# Reading the interface of a minibinder for ketosteroid isomerase

The surface this binder covers on Streptomyces ketosteroid isomerase is a stretch of β-sheet beside a helix, offering exposed backbone, nonpolar patches and several acidic side chains. The 87-residue minibinder meets it with its first strand, its fourth helix and nearby loops.

Target sequence: MTTSIRPTALDTVEAYVAALGRGDMEAVFALLDPEVEWFVPGDAALVPWAGRRTGHAAMRAWFPLLAGAGERKDFELYGMAVLGSDHVLVNGRFVFRMHATGAVYDDEFVMRFTVRDGRITAYRIYEDSLALAHAYRG

Starting binder: SAEDVEVVMVSRDGRRYEREEIEEMLAELRRERPADYAVVERVMRAVAAGDDLERAQALVERLLRRYPRNPFLHNLRFRVAVRLAVQ

The two are predicted to dock like this:
């Protein structure tokens, strides 16, 4: 087997998390495939950032939808699991107070990333979407 | 498959903890909470062997009820969950 020097899937997701954490959206979009598939389970009629989105234009609308919904009270990462050469699971916890309701959503999640050629091609989050909808809608 | 799975512990900004940092966390737990360390060691052995994972899950969840903010224990629970998913 020939040893690869290219960025691993783990390297790509680490770079994404770091870029997002510092607010460097140019770096974030450089790490997203132009045709990225982004999925947040739930009903978009109840939670505006839920649903399936494809590509950079949709994602430029997506990040502000989430960021504008409330205030982040806490964020922790517990680990990343690499599956084969192209999938990364990220386990963590997100605590978010919704502006609309004042409710606090305390969310342990798993994000699943698919990575090709140093770019994220697919994302899905696993979380309690009923609790999310209740927190957002009241 | 199980041999294609790697789990790392990361900081809040996504930086991997080095092996030496994790070893110091474990050494501190061993010094300060030896009974809890023994339970952690049992869970780690179960993860490594891929054996007795349901009991390992129950053990780490009990530790997390006592220490709900401990990032190492959350990572350990994640390791157990990953091993359960791929067996």
């Amino acid at each position: 087997m020939t040893t690869s020097i290219r960025p691993t899937a783990l390297d790509t997701v680490e770079a994404y998390v770091a870029a997002l954490g510092r607010g460097d959206m140019e770096a974030v979009f450089a790490l997203l495939d132009p045709e990225v598939e982004w999925f947040v389970p739930g009903d978009a009629a109840l939670v505006p950032w839920a649903g399936r989105r494809t590509g950079h234009a949709a994602m430029r609308a997506w990040f502000p939808l989430l960021a504008g919904a409330g205030e982040r009270k806490d964020f922790e990462l517990y680990g990343m699991a690499v599956l084969g050469s192209d999938h990364v699971l990220v386990n963590g916890r997100f605590v978010f107070r919704m502006h609309a309701t004042g409710a606090v959503y305390d969310d342990e999640f798993v994000m699943r990333f698919t990575v090709r050629d140093g770019r994220i091609t697919a994302y899905r989050i696993y979380e309690d979407s009923l609790a999310l909808a209740h927190a957002y809608r009241g | 498959s199980a041999e294609d799975v790697e789990v790392v512990m990361v900081s809040r900004d996504g930086r991997r903890y080095e092996r030496e940092e994790i070893e110091e966390m474990l050494a501190e737990l061993r010094r300060e909470r030896p009974a809890d360390y023994a339970v952690v060691e049992r869970v780690m052995r179960a993860v490594a062997a891929g054996d007795d994972l349901e009991r390992a899950q129950a053990l780490v969840e009990r530790l997390l009820r006592r220490y709900p903010r401990n990032p190492f224990l959350h990572n350990l629970r994640f390791r157990v969950a990953v091993r359960l998913a791929v067996q």

All structures here, and every gain or loss in binding, come from computation and have not been checked by experiment. Mutations are always in the binder, and each mutant is compared with the parent sequence, meaning the best design so far.

## The fourth helix and the loop after the first strand

Q: In the fourth helix, P71 has no steady partner and H74 rests against target Y78. What does P71→Q + H74→R do?

A: Predicted affinity rises sharply, and this becomes the parent sequence. Q71 hydrogen-bonds to the backbone of target L77, while R74 keeps the Y78 contact and adds a salt bridge to target E76. Either new polar link could account for the gain.

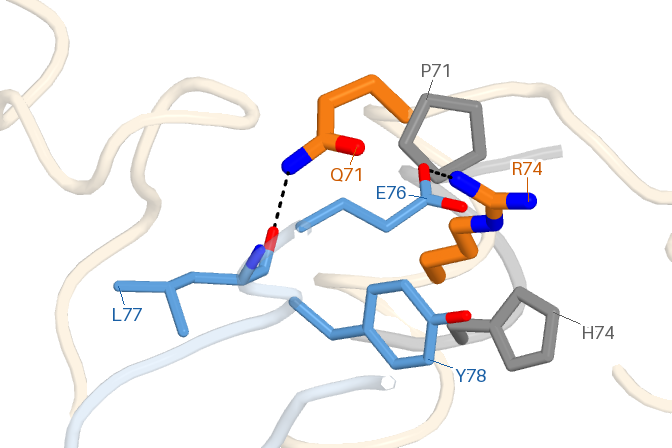
P71→Q + H74→R beside target E76, L77 and Y78, with old side chains gray, new ones orange and target residues blue. Here and below, any dashes link polar atoms that lie close in one sampled model; the text follows the consensus of the predictions, so the two can differ.

Q: Strand residue E6 pairs with target V82's backbone. Loop residue R12 engages target D74, E76 and L77, G14 grazes the surface nearby, and helix residue F78 covers target G79, M80, A81 and N91. What follows from E6→D + R12→N + G14→S + F78→M?

A: The mutant comes out far behind in the prediction, with no reliable placement on the target. Losing the broad aromatic ring may matter, but the mutations cannot be separated.

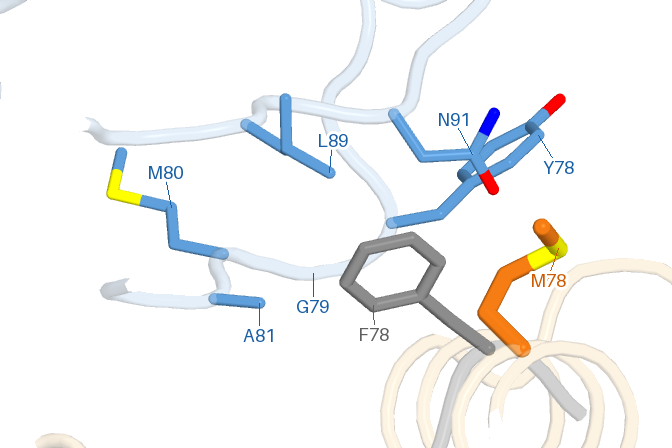
F78→M overlaid on the parent's pose, near target G79, M80, A81 and N91.

Q: Helix residue N75 hydrogen-bonds to target Y78's backbone, and F78 lies across the patch around target G79. How does N75→I + F78→T fare?

A: It is expected to be a much weaker binder, and its docking is uncertain. Isoleucine's side chain cannot hydrogen-bond, and threonine probably covers less of the sheet than phenylalanine.

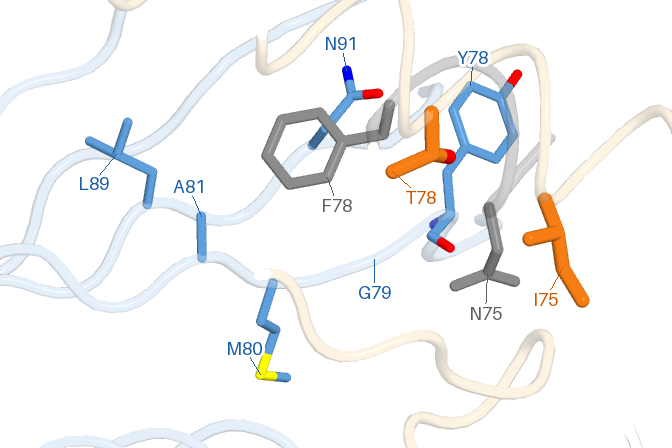
N75→I + F78→T near target Y78, G79, M80 and A81.

Q: R12 forms salt bridges with target D74 and E76, while N75 holds target Y78's backbone. What about R12→F + N75→V?

A: Predicted affinity falls steeply, and no dependable binding geometry emerges. Nonpolar replacements plausibly leave polar target groups without partners.

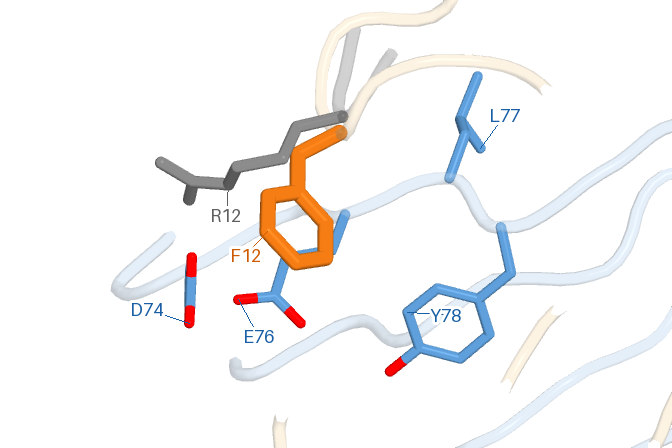
R12→F near target D74, E76, L77 and Y78.

Q: R12 also pairs backbone to backbone with target L77, whereas Q57, in the third helix, has no lasting contact. What comes of R12→K + Q57→L?

A: The pair is predicted to stabilize the complex and is carried forward. K12 keeps the backbone bond and lies against target E76, though arginine's salt bridges disappear. Binder R69 now pairs with E76, and binder V10 loses target L77. These exchanges do not clearly explain the gain, and L57 could contribute indirectly.

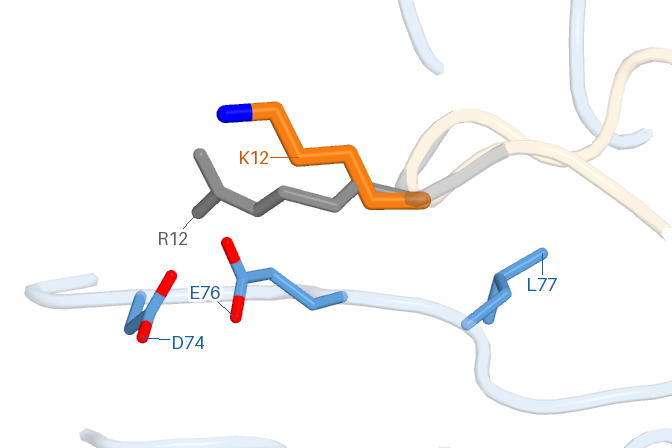
R12→K beside target D74, E76 and L77.

## The paired strand and its neighbors

Q: V10, just past the first strand, touches target G79 and M80, while helix residue R79 has no regular partner. What does V10→I + R79→N change?

A: Predicted affinity stays about level, so the parent sequence is retained. The larger I10 also reaches target L77 and Y78, and binder V82 meets target A81. Extra contact need not bring an advantage.

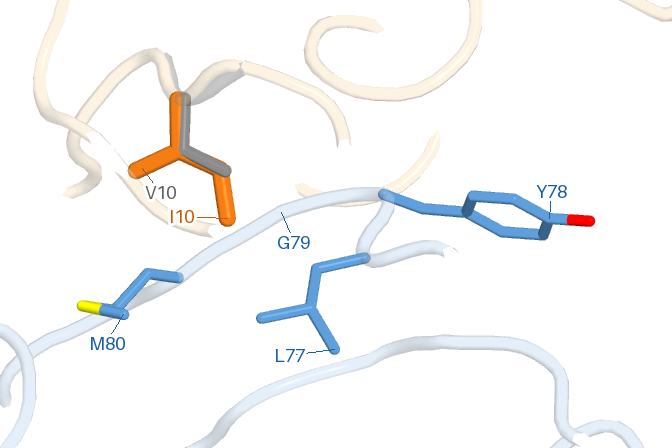
V10→I beside target L77, Y78, G79 and M80.

Q: Loop residue D4 pairs with target G84's backbone. Strand residue V8 does likewise with target M80 and leans on target L10. How does D4→I + V8→H compare?

A: It comes out far behind in the prediction. Those contacts survive and binder V10 gains packing, but binder R69 loses its salt bridge and binder N75 its backbone pairing with target Y78. Polar histidine may suit the leucine surface poorly, although I4 could share the blame.

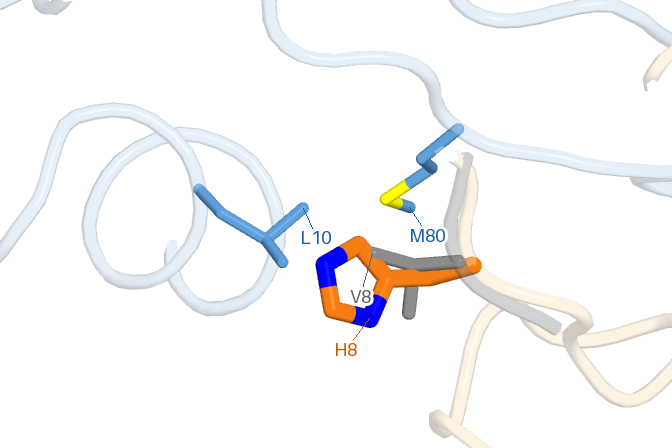
V8→H beside target L10 and M80.

Q: E6 and V8 pair with the target strand. In the loops, R16 forms salt bridges with target D11 and E14, and R69 with target E76. What happens with E6→Y + V8→I + R16→Q + R69→M?

A: The set is predicted to destabilize the complex greatly, leaving the binder's position unresolved. Removing positive charges that face acidic residues is one likely cause.

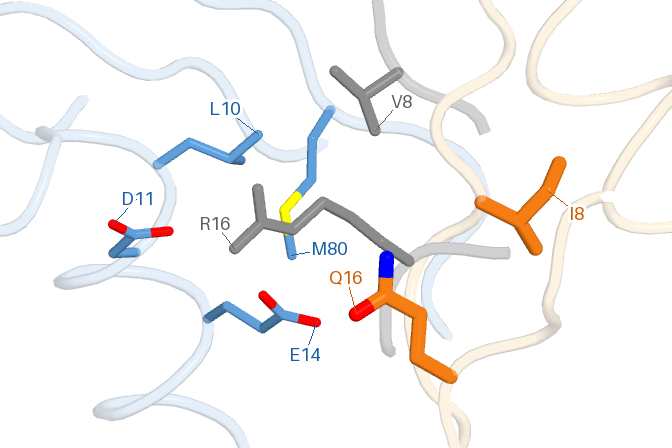
V8→I + R16→Q overlaid on the parent's pose, near target L10, D11, E14 and M80.

Q: V10 sits on target G79 and M80, and N75 bonds to target Y78. Where does V10→I + N75→S land?

A: Predicted affinity falls. I10 again spreads across target L77 to M80, while S75 keeps a hydrogen bond to target Y78 but loses the backbone-to-backbone pairing. Since I10 is tolerated alongside N79, serine is the likelier cause.

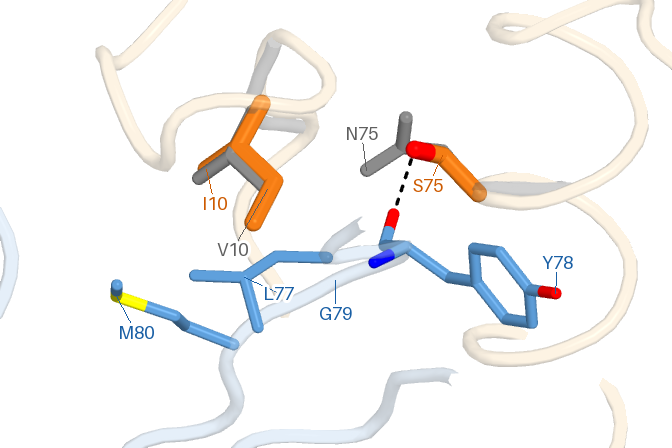
V10→I + N75→S beside target L77, Y78, G79 and M80.

## The loop and helix along the sheet

Q: G14 skims target E14, V17, L77 and M80, and F78 covers target G79 to A81. What is the effect of G14→L + F78→K?

A: A much weaker binder is expected, with no trustworthy model of the complex. Lysine would put charge on a largely nonpolar patch, and leucine may crowd or strain the loop.

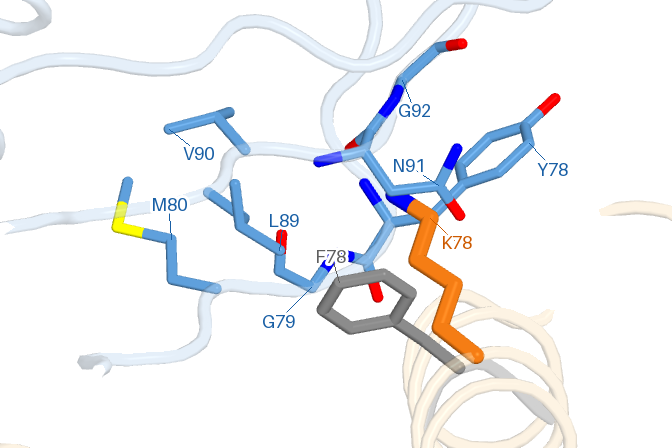
F78→K overlaid on the parent's pose, near target G79, M80, L89 and N91.

Q: K12 contacts target E76 and L77, while its loop neighbor R15 only brushes target E14. What does K12→H + R15→E bring?

A: Predicted affinity drops heavily, and the binder cannot be placed with confidence. A less positive loop probably suits this acidic surface less well.

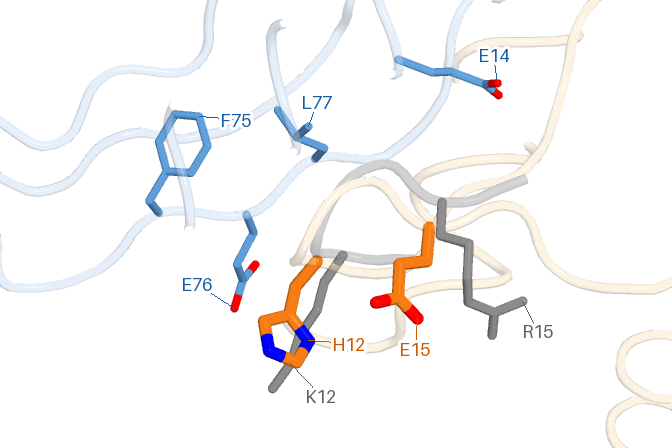
K12→H + R15→E near target E14, F75, E76 and L77.

Q: Loop residue S11 lightly touches target L77, whose backbone bonds to binder Q71. How does S11→N + Q71→R turn out?

A: This mutant comes out behind in the prediction, despite extra packing around the first strand. N11 remains peripheral. R71 keeps the L77 bond, meets target Y78 and forms a salt bridge with target E76, but binder R69 and R74 lose theirs, and binder N75 loses its backbone pairing. The arginines may be competing for one carboxylate.

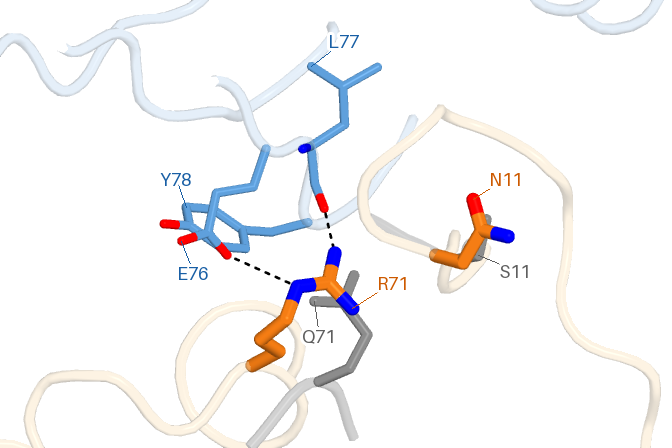
S11→N + Q71→R beside target E76, L77 and Y78.

## The first strand and the flanking charges

Q: E6 pairs with target V82, and K12 lies along target E76 and L77. What results from E6→K + K12→V?

A: It is expected to be a far weaker binder, and its contacts cannot be read reliably. Valine lacks lysine's reach and charge, which may matter near target E76, though K6 could also contribute.

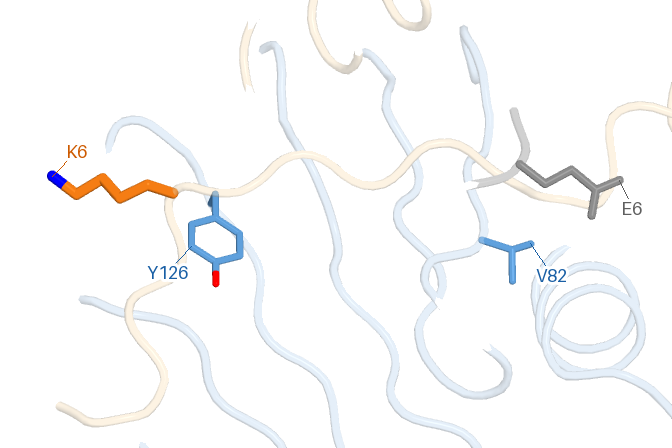
E6→K overlaid on the parent's pose, near target V82 and Y126.

Q: Strand residue V5 rests on target L83, and V10 on target G79 and M80. Neither loop residue Y17 nor R19, in the first helix, steadily touches the target. What about V5→Y + V10→I + Y17→L + R19→P?

A: Predicted affinity rises, and all four mutations enter the parent sequence. Y5 stays on target L83, and I10 adds target L77 and Y78. Binder V7 and V8 settle against target A81 and M80, while binder R16 leaves target L10. Broader nonpolar packing may help, but I10 brings no gain in its other combinations, and L17 and P19 could act through the fold without touching the target.

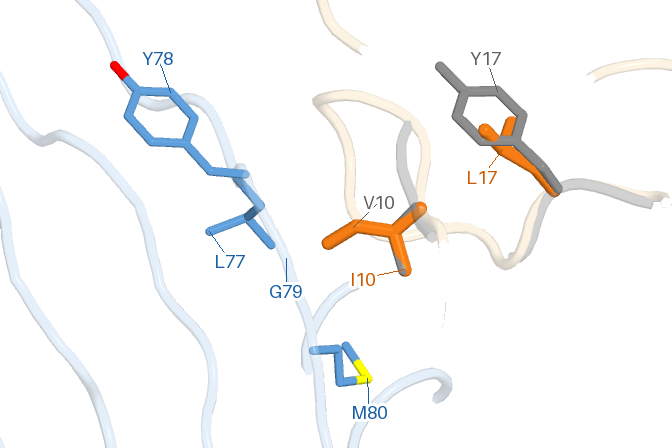
V10→I + Y17→L, shown with target L77, Y78, G79 and M80.

Q: E6, V7 and V8 line up with target V82, A81 and M80, and K12 now has a salt bridge to target E76. What does E6→N + V7→L + V8→I + K12→A do?

A: It is predicted to destabilize the complex severely, with no convincing docked arrangement. Alanine cannot keep the salt bridge, and bulkier side chains might disturb the strand pairing.

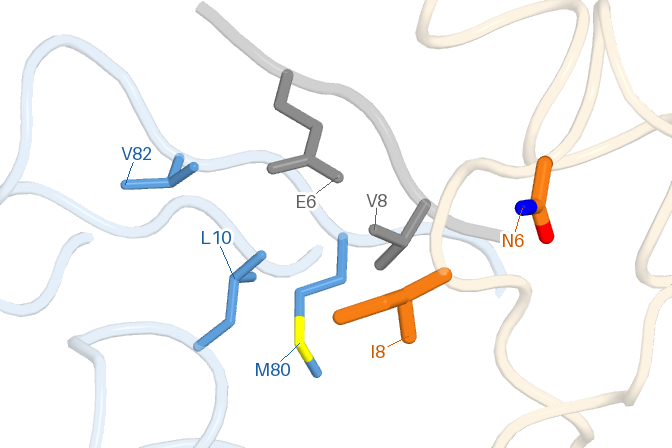
E6→N + V8→I overlaid on the parent's pose, near target L10, M80 and V82.

Q: D4 bonds to target G84, Y5 covers target L83, R69 sits near the like-charged target R93, and helix residue R77 pairs with target E108. How does D4→S + Y5→A + R69→F + R77→E fare?

A: It comes out far behind in the prediction. S4 keeps the backbone bond and F69 leans on target R93, but A5 scarcely reaches target L83. E77 faces the like charge of target E108, and binder R74 switches from target E76 to E108. Repulsion and lost packing are both plausible causes.

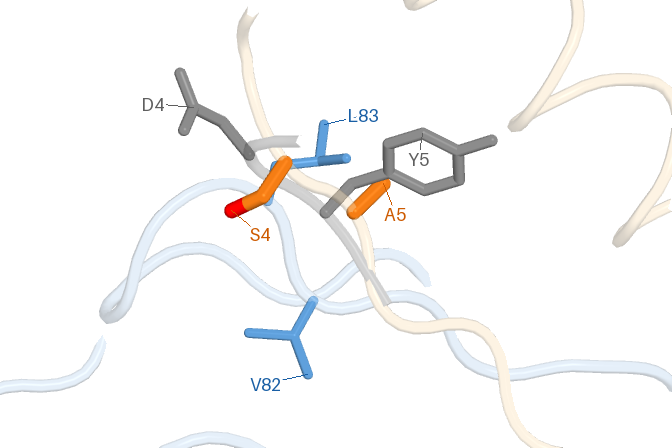
D4→S + Y5→A beside target V82 and L83.

## The whole interface

The best design carries V5→Y + V10→I + R12→K + Y17→L + R19→P + Q57→L + P71→Q + H74→R and is expected to be a much stronger binder than the start.

Final binder: SAEDYEVVMISKDGRRLEPEEIEEMLAELRRERPADYAVVERVMRAVAAGDDLERALALVERLLRRYPRNQFLRNLRFRVAVRLAVQ

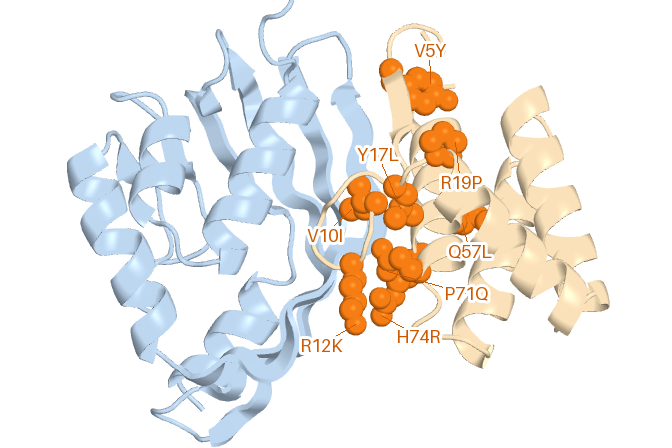
The final complex, with the target pale blue, the binder pale orange and mutated side chains as orange spheres.

The predictions favor backbone pairing from binder positions 4, 6, 8 and 12 to target G84, V82, M80 and L77. Around it, they favor nonpolar or aromatic side chains at binder positions 5, 7, 8 and 10, phenylalanine at 78, and amides at 71 and 75 to meet the target's backbone. Positive binder residues answer the acids: K12 and R74 face target E76, R16 faces target D11 and E14, and R77 faces target E108.

Because every mutant combines mutations, single-position preferences remain inferences. With that caution, the predictions argue against replacing binder F78 or N75, removing positive charge at 12 or 16, placing acids opposite the target's acids, or crowding another arginine around target E76.